# Side-chain swaps in a minibinder against inorganic pyrophosphatase

The binder covers a patch of inorganic pyrophosphatase made up of one face of a helix, parts of neighbouring strands and nearby loops. Acidic side chains are interspersed with nonpolar ones across this surface. The binder is a 67-residue minibinder with three helices, of which the second and third face the target.

Target sequence: MRSTTVLHPWHGASYGKNAPQRVNALIEISQGSRTKYEIDKTTGLLKLDRVVYSSFHYPVNYGFIPQTLGLDGDPLDILVLCSQSIQPLCLVEATVIGNMQMIDSGEEDDKIIAVATKDPSVNHITSIEHLPPHFINELKNYFEQYKVLENKEVRIEDFQSKEIAFNVISDSIKLYQEKFAS

Starting binder sequence: MSLSERVYEAFARAMSAIAEAGRRRGASYLEVRKALQRLYLAYLRRYKEAGGDKELYRRFLERYYSQ

Predicted complex (target, then binder):
């Protein structure tokens, strides 16, 4: 262990004992924010990536599931629906309802869609099919456009069931364990 | 067999072959998953061209995540 006192949110927080149905989400970016934060992989500190100049704000709370690994080397991303903006670095129990399958520059980049388990305004939602079509279109518009200024092609391929999301989560946990725990 | 079924069978067979070859050469899980992801993205295109049979897609994903 390095002689730092900073808990690394990716490695030091758990994905949750009830995964994949309910997971812990470590929030990086609050709903409504124009500020793109991310956890620095080396230090574990919250790092300002950039201030987005567009008039578009994050439509949902955005973060990652601790102790997960995607094939791109990043932790698995998660979108957390909540009636409130959630502060960055907040750990939130989230009930998984689906997966947004993105293709980013020819590679798959999944984002789990979940609702805040402790928010009674949303915790009755159990499936992506129950979400308003307008909200689905808003997610699609935001994520297909947010990298346009970086000259990167992003396409939302599909919105997938929670059963597929469970597989994505379980696979990302196994990938993490293979790389970091042995 | 329908076109959808022929596409599914070919890709399911290729998936098993990739996993078996990885096991024989001692490849890491990560290496095997990366190869399987490339196959999955190829299947996704052919699945759509073959008519988008959602039941076969579901079965493909079950095998994919069980490798």
């Amino acid at each position: 262990m390095r002689s730092t006192t900073v808990l690394h949110p990716w490695h030091g927080a758990s994905y949750g004992k009830n995964a994949p149905q309910r997971v812990n989400a470590l929030i990086e970016i609050s709903q409504g924010s124009r500020t793109k934060y991310e956890i620095d992989k080396t230090t574990g500190l919250l790092k300002l990536d950039r201030v987005v100049y567009s008039s578009f704000h994050y439509p949902v709370n955005y973060g990652f599931i601790p102790q997960t690994l995607g094939l791109d080397g990043d932790p698995l991303d998660i979108l957390v629906l909540c009636s409130q903006s959630i502060q960055p670095l907040c750990l939130v129990e989230a009930t998984v309802i689906g997966n947004m399958q993105m293709i980013d520059s020819g590679e798959e980049d999944d984002k789990i869609i979940a609702v805040a388990t402790k928010d009674p305004s949303v915790n009755h939602i159990t499936s992506i099919e129950h979400l308003p079509p307008h909200f689905i279109n808003e997610l699609k518009n935001y994520f297909e456009q947010y990298k346009v200024l970086e000259n990167k092609e992003v396409r939302i391929e599909d919105f997938q069931s929670k059963e597929i999301a469970f597989n994505v989560i379980s696979d990302s946990i196994k990938l993490y364990q293979e790389k970091f725990a042995s | 067999m329908s076109l959808s079924e022929r596409v599914y069978e070919a890709f399911a067979r290729a998936m098993s072959a990739i996993a078996e070859a990885g096991r024989r050469r001692g490849a890491s899980y990560l290496e095997v998953r990366k190869a399987l992801q490339r196959l999955y993205l190829a299947y996704l295109r052919r699945y759509k061209e073959a008519g988008g049979d959602k039941e076969l897609y579901r079965r493909f994903l079950e095998r994919y995540y069980s490798q």

Every structure and outcome described here comes from computation, and none rests on a binding measurement. Each mutant carries one or more swaps in the binder and is built from, and compared with, the best design so far.

## The central helix and its two ends

Arg33Ser changes a residue in the binder's second helix that lies against the target's Leu71 and Leu175 and forms a salt bridge with Asp171. The mutant comes out far behind in the prediction. It cannot be placed on the target with confidence, so its contacts are unknown. Serine is probably too short to fill the space beside these target residues.

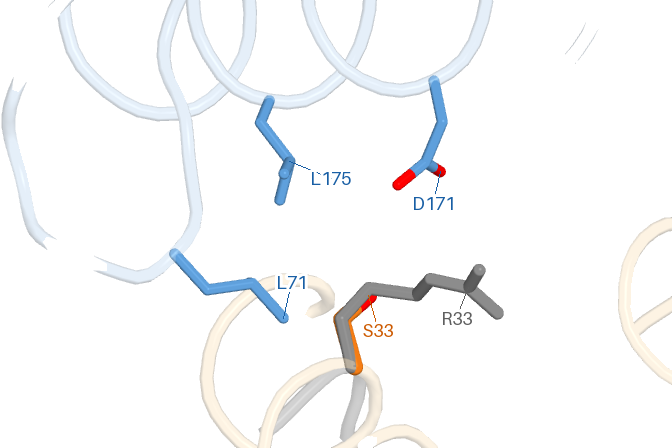
Arg33Ser is shown with the old side chain in gray, the new one in orange and the target's Leu71, Asp171 and Leu175 in blue. Only one of the repeated predictions is pictured each time, with dashes for its possible hydrogen bonds; the text follows the consensus of the predictions, so the two can differ.

Further along the same helix, Lys48Asp replaces a lysine that pairs with the target's Glu157. The prediction puts this mutant behind. Asp48 makes no lasting contact, and the likely cost is the loss of the salt bridge, with a short acidic side chain now sitting near an acidic strand.

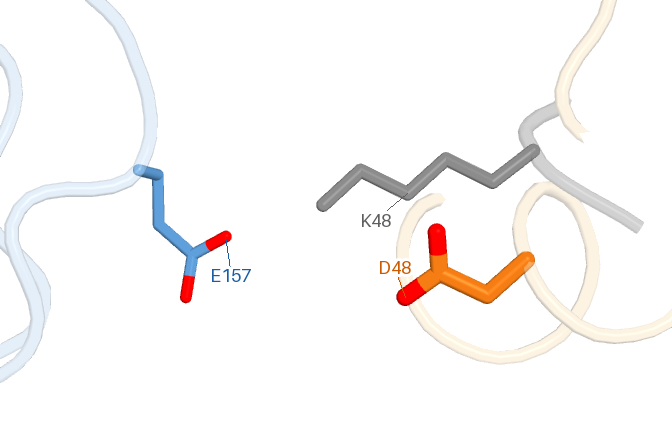
Lys48Asp is shown beside the target's Glu157.

Leu30Ile, Lys34Asp, Lys48Leu and Leu61Phe are made together. Leu30 rests on the target's Leu175 and Lys48 pairs with Glu157, while Lys34 and Leu61 only graze the target's Leu71 and Ile164, respectively. This combination falls far behind in the prediction, with no reliable binding position. Leucine cannot keep the salt bridge at position 48, but the share of each swap is unknown.

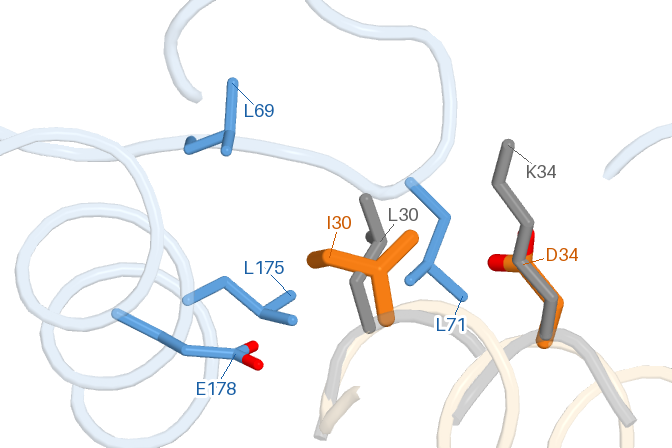
Leu30Ile and Lys34Asp are overlaid on the earlier design's pose, with the target's Leu69, Leu71, Leu175 and Glu178.

Arg6Glu and Gly22Ala in the first helix accompany Arg58Ser and Glu62Asp in the third. None of the original residues is in sustained contact with the target. The mutant comes out about level in the prediction, and the starting design is kept. The new residues also stay clear, although the binder's Lys34 settles against the target's Leu71. These positions appear tolerant because they lie outside the main contact area.

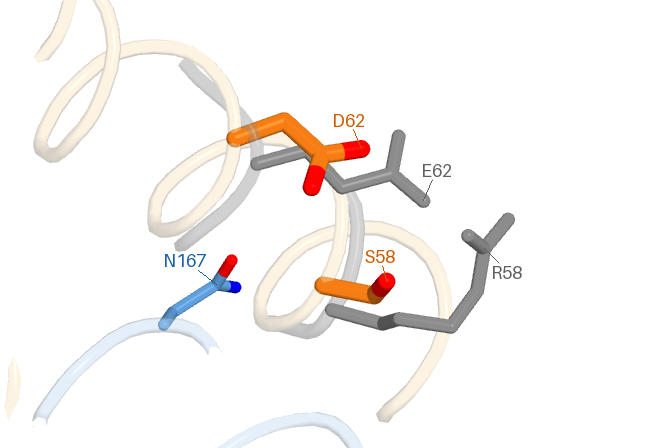
Glu62Asp and Arg58Ser are shown with the target's Asn167.

## The target helix and the Leu71 loop

Tyr29Ser acts at the start of the binder's second helix. The tyrosine hydrogen bonds to the target's Asp171 and lies across Lys174, Leu175 and Glu178. In the prediction, the serine mutant comes out behind. Ser29 hydrogen bonds to the target's Glu178, and the binder's Leu30 gains contact with Leu71. These gains apparently cannot replace a ring that covers the helix while its hydroxyl reaches Asp171.

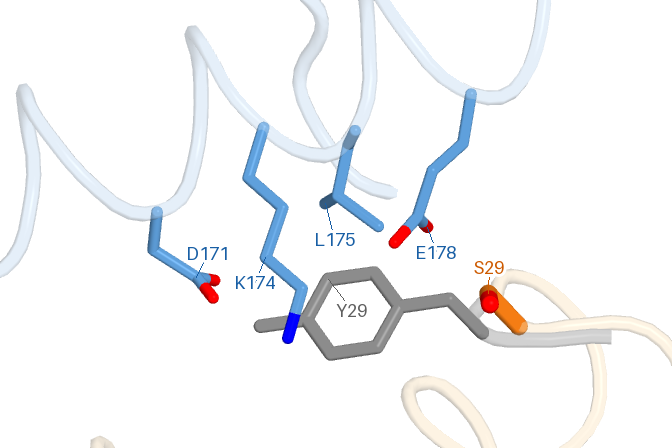
Tyr29Ser is shown with the target's Asp171, Lys174, Leu175 and Glu178.

Next door, Leu30Arg replaces a leucine that touches the target's Leu175. This mutant comes out ahead in the prediction and becomes the best design so far. Arg30 keeps the Leu175 contact, lies along the target's Leu71 and hydrogen bonds to that residue's backbone. Its own backbone hydrogen bonds to the target's Glu178, while the binder's Arg33 loses touch with Leu175. The added hydrogen bonds may explain the gain, although the one to Glu178 does not use the arginine side chain.

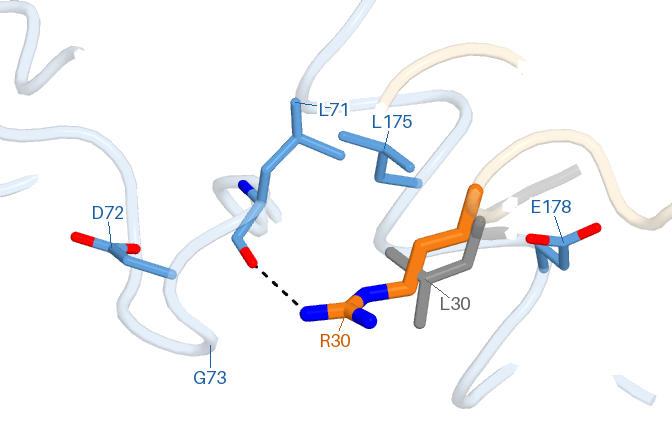
Leu30Arg is shown with the target's Leu71, Asp72, Gly73, Leu175 and Glu178.

With Arg30 in place, the next mutant combines Tyr29Arg, Leu44Arg, Lys48Arg and Leu61Ile. Tyr29 covers the target helix, and Leu61 touches the target's Ile164. Leu44 and Lys48 both meet the target's Glu157, with Lys48 also near the like-charged Arg155. The predicted result is far behind, and the binder's placement is uncertain. Losing Tyr29 is a plausible contributor, given the serine result, but the other swaps may matter too.

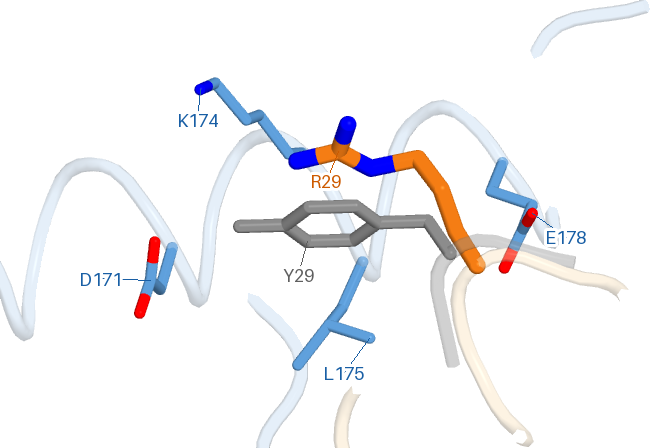
Tyr29Arg is overlaid on the earlier design's pose, with the target's Asp171, Lys174, Leu175 and Glu178.

Tyr29Met alone replaces the ring that spans the target's Lys174 and Leu175 and the hydroxyl that bonds to Asp171. The methionine mutant ends up behind in the prediction. Met29 touches all of these residues and keeps the backbone hydrogen bond to the target's Glu178, but the hydrogen bond to Asp171 is gone. Nonpolar bulk therefore seems insufficient, and the hydroxyl, the rigid ring or both probably matter.

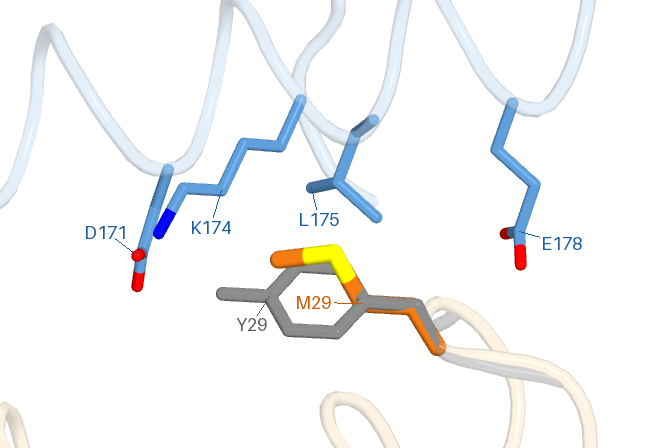
Tyr29Met is shown with the target's Asp171, Lys174, Leu175 and Glu178.

## The acidic residues along the second helix

Tyr40Lys changes a mid-helix tyrosine that hydrogen bonds to the target's Gln101 and rests against Glu108. The prediction places this mutant ahead, and Lys40 is carried forward with Arg30. The lysine forms a salt bridge with the target's Glu108, which the binder's Gln37 no longer touches. In the third helix, Tyr57 takes over the hydrogen bond to the target's Gln101, and Tyr65 gains contact with Ile164. A positive charge probably suits this acidic loop, and removing the ring may let the third helix sit more snugly.

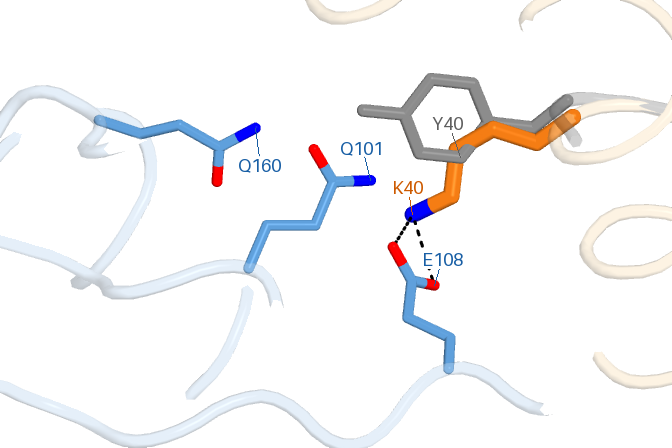
Tyr40Lys is shown with the target's Gln101, Glu108 and Gln160.

Arg33Lys alters the residue that now touches the target's Leu71 and pairs with Asp171. The two designs come out roughly even in the prediction, so Arg33 stays. Lys33 reproduces both interactions, suggesting that a long side chain can serve here without arginine's particular head group.

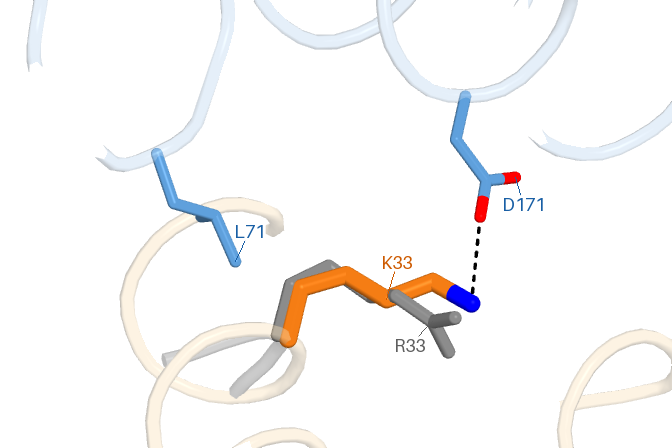
Arg33Lys is shown with the target's Leu71 and Asp171.

Leu44Lys replaces a leucine lying against the target's Glu157. This mutant comes out behind in the prediction. Lys44 keeps that contact, forms a salt bridge with the target's Asp158 and hydrogen bonds to Gln101, and the binder's Gln37 returns to Glu108. However, the binder's Tyr57 loses its bond to Gln101 and Tyr65 leaves Ile164. The lysine may compete with Tyr57 and unsettle the third helix, offsetting its own new interactions.

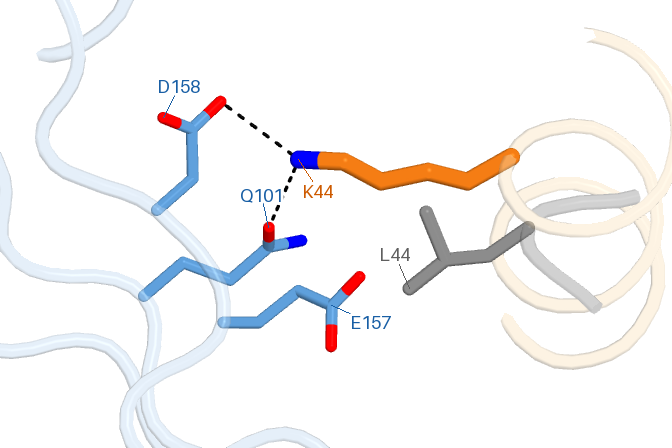
Leu44Lys is shown with the target's Gln101, Glu157 and Asp158.

## The Leu71–Leu175 patch and the Ile164 flank

Ser28Arg, Arg30Ala, Arg33Leu and Leu61Ile are introduced together. Ser28, in the loop before the second helix, just brushes the target's Glu178. Arg30 bonds to the target's Leu71 backbone and Glu178 and touches Leu175. Arg33 meets the target's Leu71 and Asp171, and Leu61 rests on Ile164. The mutant comes out ahead in the prediction, and all four swaps enter the best design so far.

Arg28 now lies against the target's Glu178, while Ala30 keeps only its backbone hydrogen bond to that residue. Leu33 touches the target's Leu71, Asp171 and Leu175, Ile61 stays on Ile164, and the binder's Leu44 gains contact with Ile103. No single swap can be credited, but in this setting both the Arg30 side chain and the salt bridge at position 33 are dispensable. Together with the serine and lysine results, this suggests that position 33 mainly needs enough hydrocarbon to fill the patch.

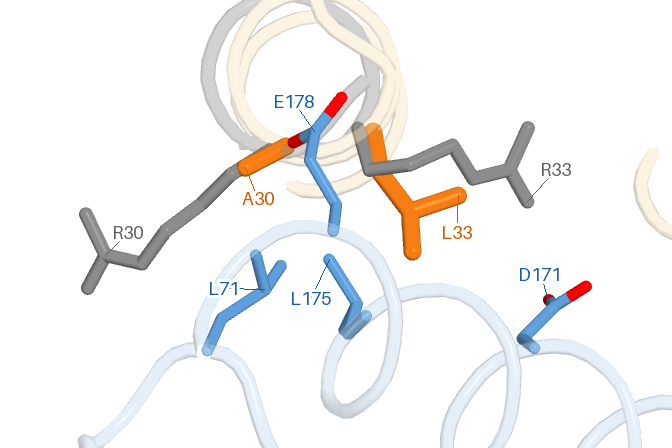
Arg30Ala and Arg33Leu are shown with the target's Leu71, Asp171, Leu175 and Glu178.

Arg28Ser, Tyr29Lys, Leu41Asn and Tyr57Thr make up the next mutant. Arg28 touches the target's Glu178, and Tyr29 covers the target helix and bonds to Asp171. Leu41 skims the target's Ile103 and Gly106, and Tyr57 bonds to Gln101. The prediction leaves this design far behind, without a dependable position on the target. Removing both tyrosines may weaken separate parts of the interface at once, though the effects cannot be separated.

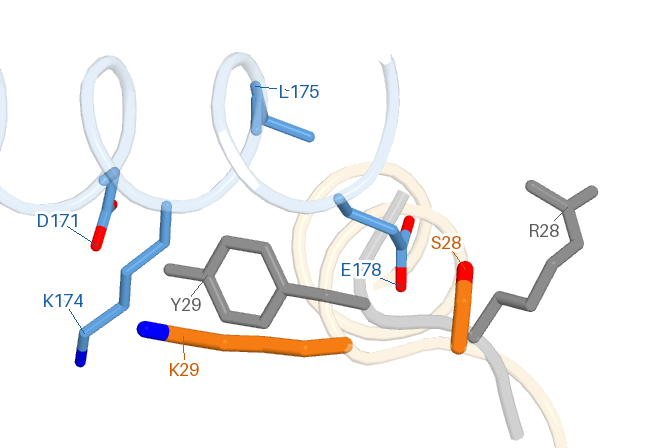
Tyr29Lys and Arg28Ser are overlaid on the earlier design's pose, with the target's Asp171, Lys174, Leu175 and Glu178.

Leu41Val, Leu44Gly, Ile61Glu and Glu62Asp span the second and third helices. Leu41 lightly touches the target's Ile103 and Gly106, and Leu44 rests on Ile103 and Glu157. Ile61 lies against the target's Ile164, which Glu62 only grazes. Together the swaps come out behind in the prediction.

Val41 remains marginal, and Gly44 and Asp62 make no sustained contact. Glu61 keeps the target's Ile164 and hydrogen bonds to Gln160, but sits near the like-charged Asp158. The binder's Tyr65 loses the target's Val168, while Gln37 regains Glu108. Lost nonpolar contact, charge repulsion and glycine's poor fit in a helix could all contribute.

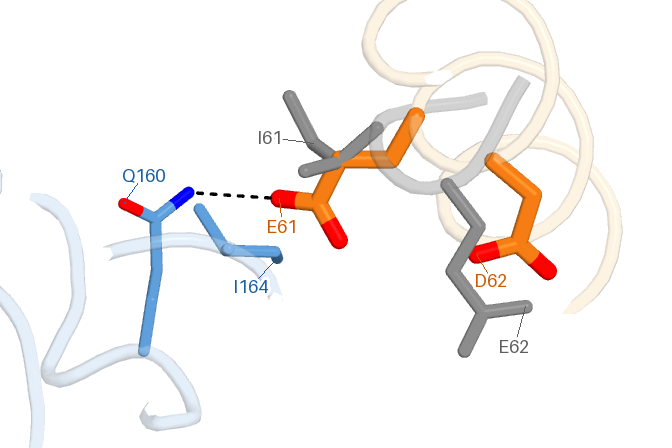
Ile61Glu and Glu62Asp are shown with the target's Gln160 and Ile164.

## The Glu178 and Asp158 edges

Arg28Asp, Tyr29Lys, Lys40Arg and Leu44Ile are combined. Arg28 and Tyr29 sit on the target helix, Lys40 pairs with the target's Glu108, and Leu44 touches Ile103 and Glu157. This mutant lands far behind in the prediction.

Asp28 loses contact with the target. Lys29 still covers the helix and forms a salt bridge with the target's Asp171, but lies close to the positive Lys174. Arg40 keeps its salt bridge, Ile44 retains only the target's Glu157, and the binder's Leu41 meets Glu108. The binder's Ala30, Tyr57 and Ile61 also lose their holds on Glu178, Gln101 and Ile164, respectively. Poorly matched charges at positions 28 and 29 may contribute to this wider loosening, but neither swap is tested alone.

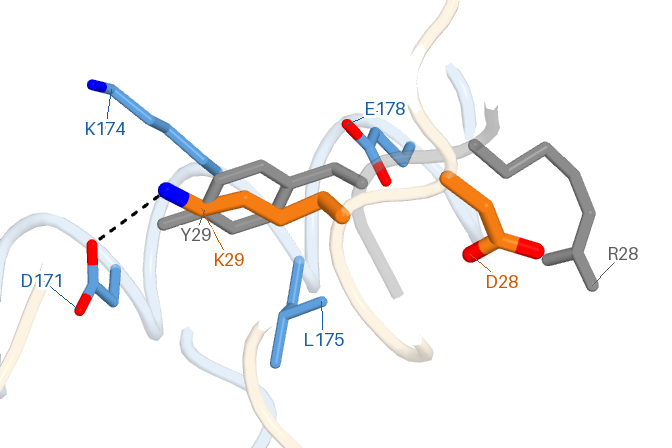
Tyr29Lys and Arg28Asp are shown with the target's Asp171, Lys174, Leu175 and Glu178.

Arg28His, Gln37Tyr, Lys40Asn and Lys48Tyr replace residues that meet the target's Glu178, Leu71, Glu108 and Glu157, respectively. In the prediction, the mutant comes out far behind and finds no trustworthy placement. Both lysine salt bridges are removed and positive charge is withdrawn from an acidic surface, a likely cost, although the added rings may also fit poorly.

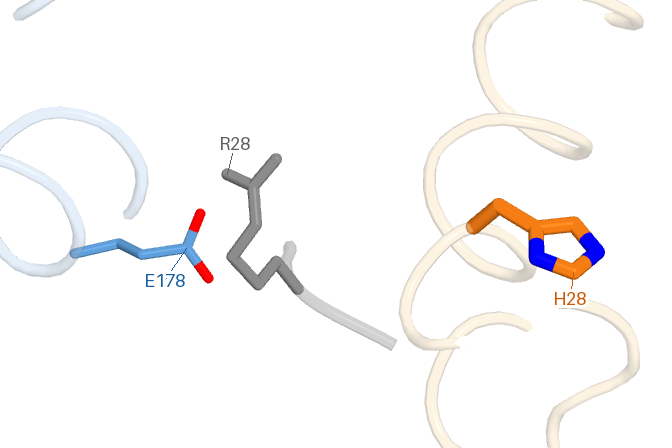
Arg28His is overlaid on the earlier design's pose, with the target's Glu178.

Glu62Arg reverses the charge of a third-helix residue at the fringe of the target's Ile164. The prediction shows essentially no change, and Glu62 is retained. Arg62 stays just as peripheral, while the binder's Lys54 and Arg58 form salt bridges with the target's Asp158. The contacts do not explain why these new pairs bring no gain.

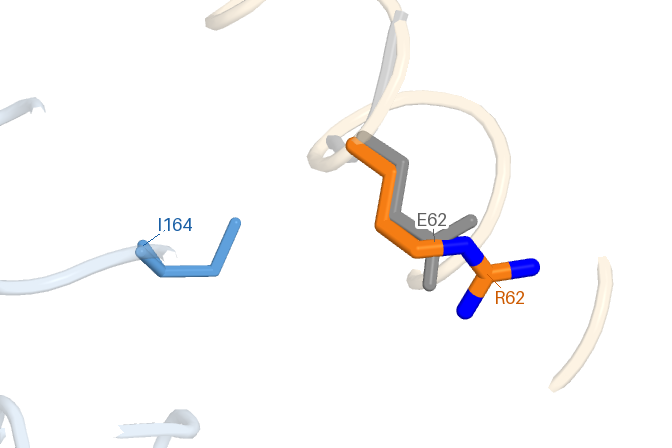
Glu62Arg is shown with the target's Ile164.

## The interface as a whole

The best design overall carries Ser28Arg, Leu30Ala, Arg33Leu, Tyr40Lys and Leu61Ile relative to the start. It comes out far ahead of the starting design in the prediction, and its interface is modelled with confidence.

Final binder sequence: MSLSERVYEAFARAMSAIAEAGRRRGARYAEVLKALQRLKLAYLRRYKEAGGDKELYRRFIERYYSQ

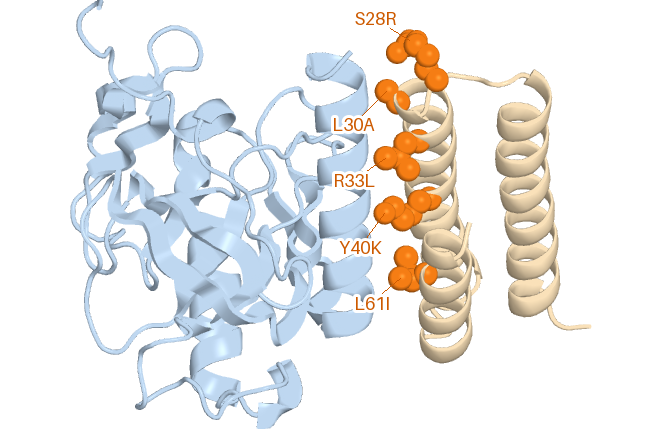
The whole final complex is shown with the target in pale blue, the binder in pale orange and the side chains that differ from the start as orange spheres.

The predictions favor tyrosine at binder position 29, covering the target's Lys174 and Leu175 and hydrogen bonding to Asp171. Every mutant that replaces it falls behind. Position 33 appears to need a substantial side chain against the target's Leu71, with leucine, arginine and lysine all accommodated. Alongside Leu33 and Arg28, alanine suffices at position 30, whose backbone bonds to the target's Glu178.

Further along, the predictions favor lysines at binder positions 40 and 48, paired with the target's Glu108 and Glu157, and leucine between them at position 44. In the best design, the third helix completes the interface, with Tyr57 bonding to the target's Gln101 and Ile61 and Tyr65 covering the region around Ile164. None of these third-helix residues is tested on its own.

The swaps to avoid, according to the predictions, are serine at position 33, an acid at 48, lysine at 44 and any of the tested substitutes for Tyr29. Extra salt bridges do not reliably help. Positive charge seems most useful where it meets a target acid without displacing neighbouring contacts.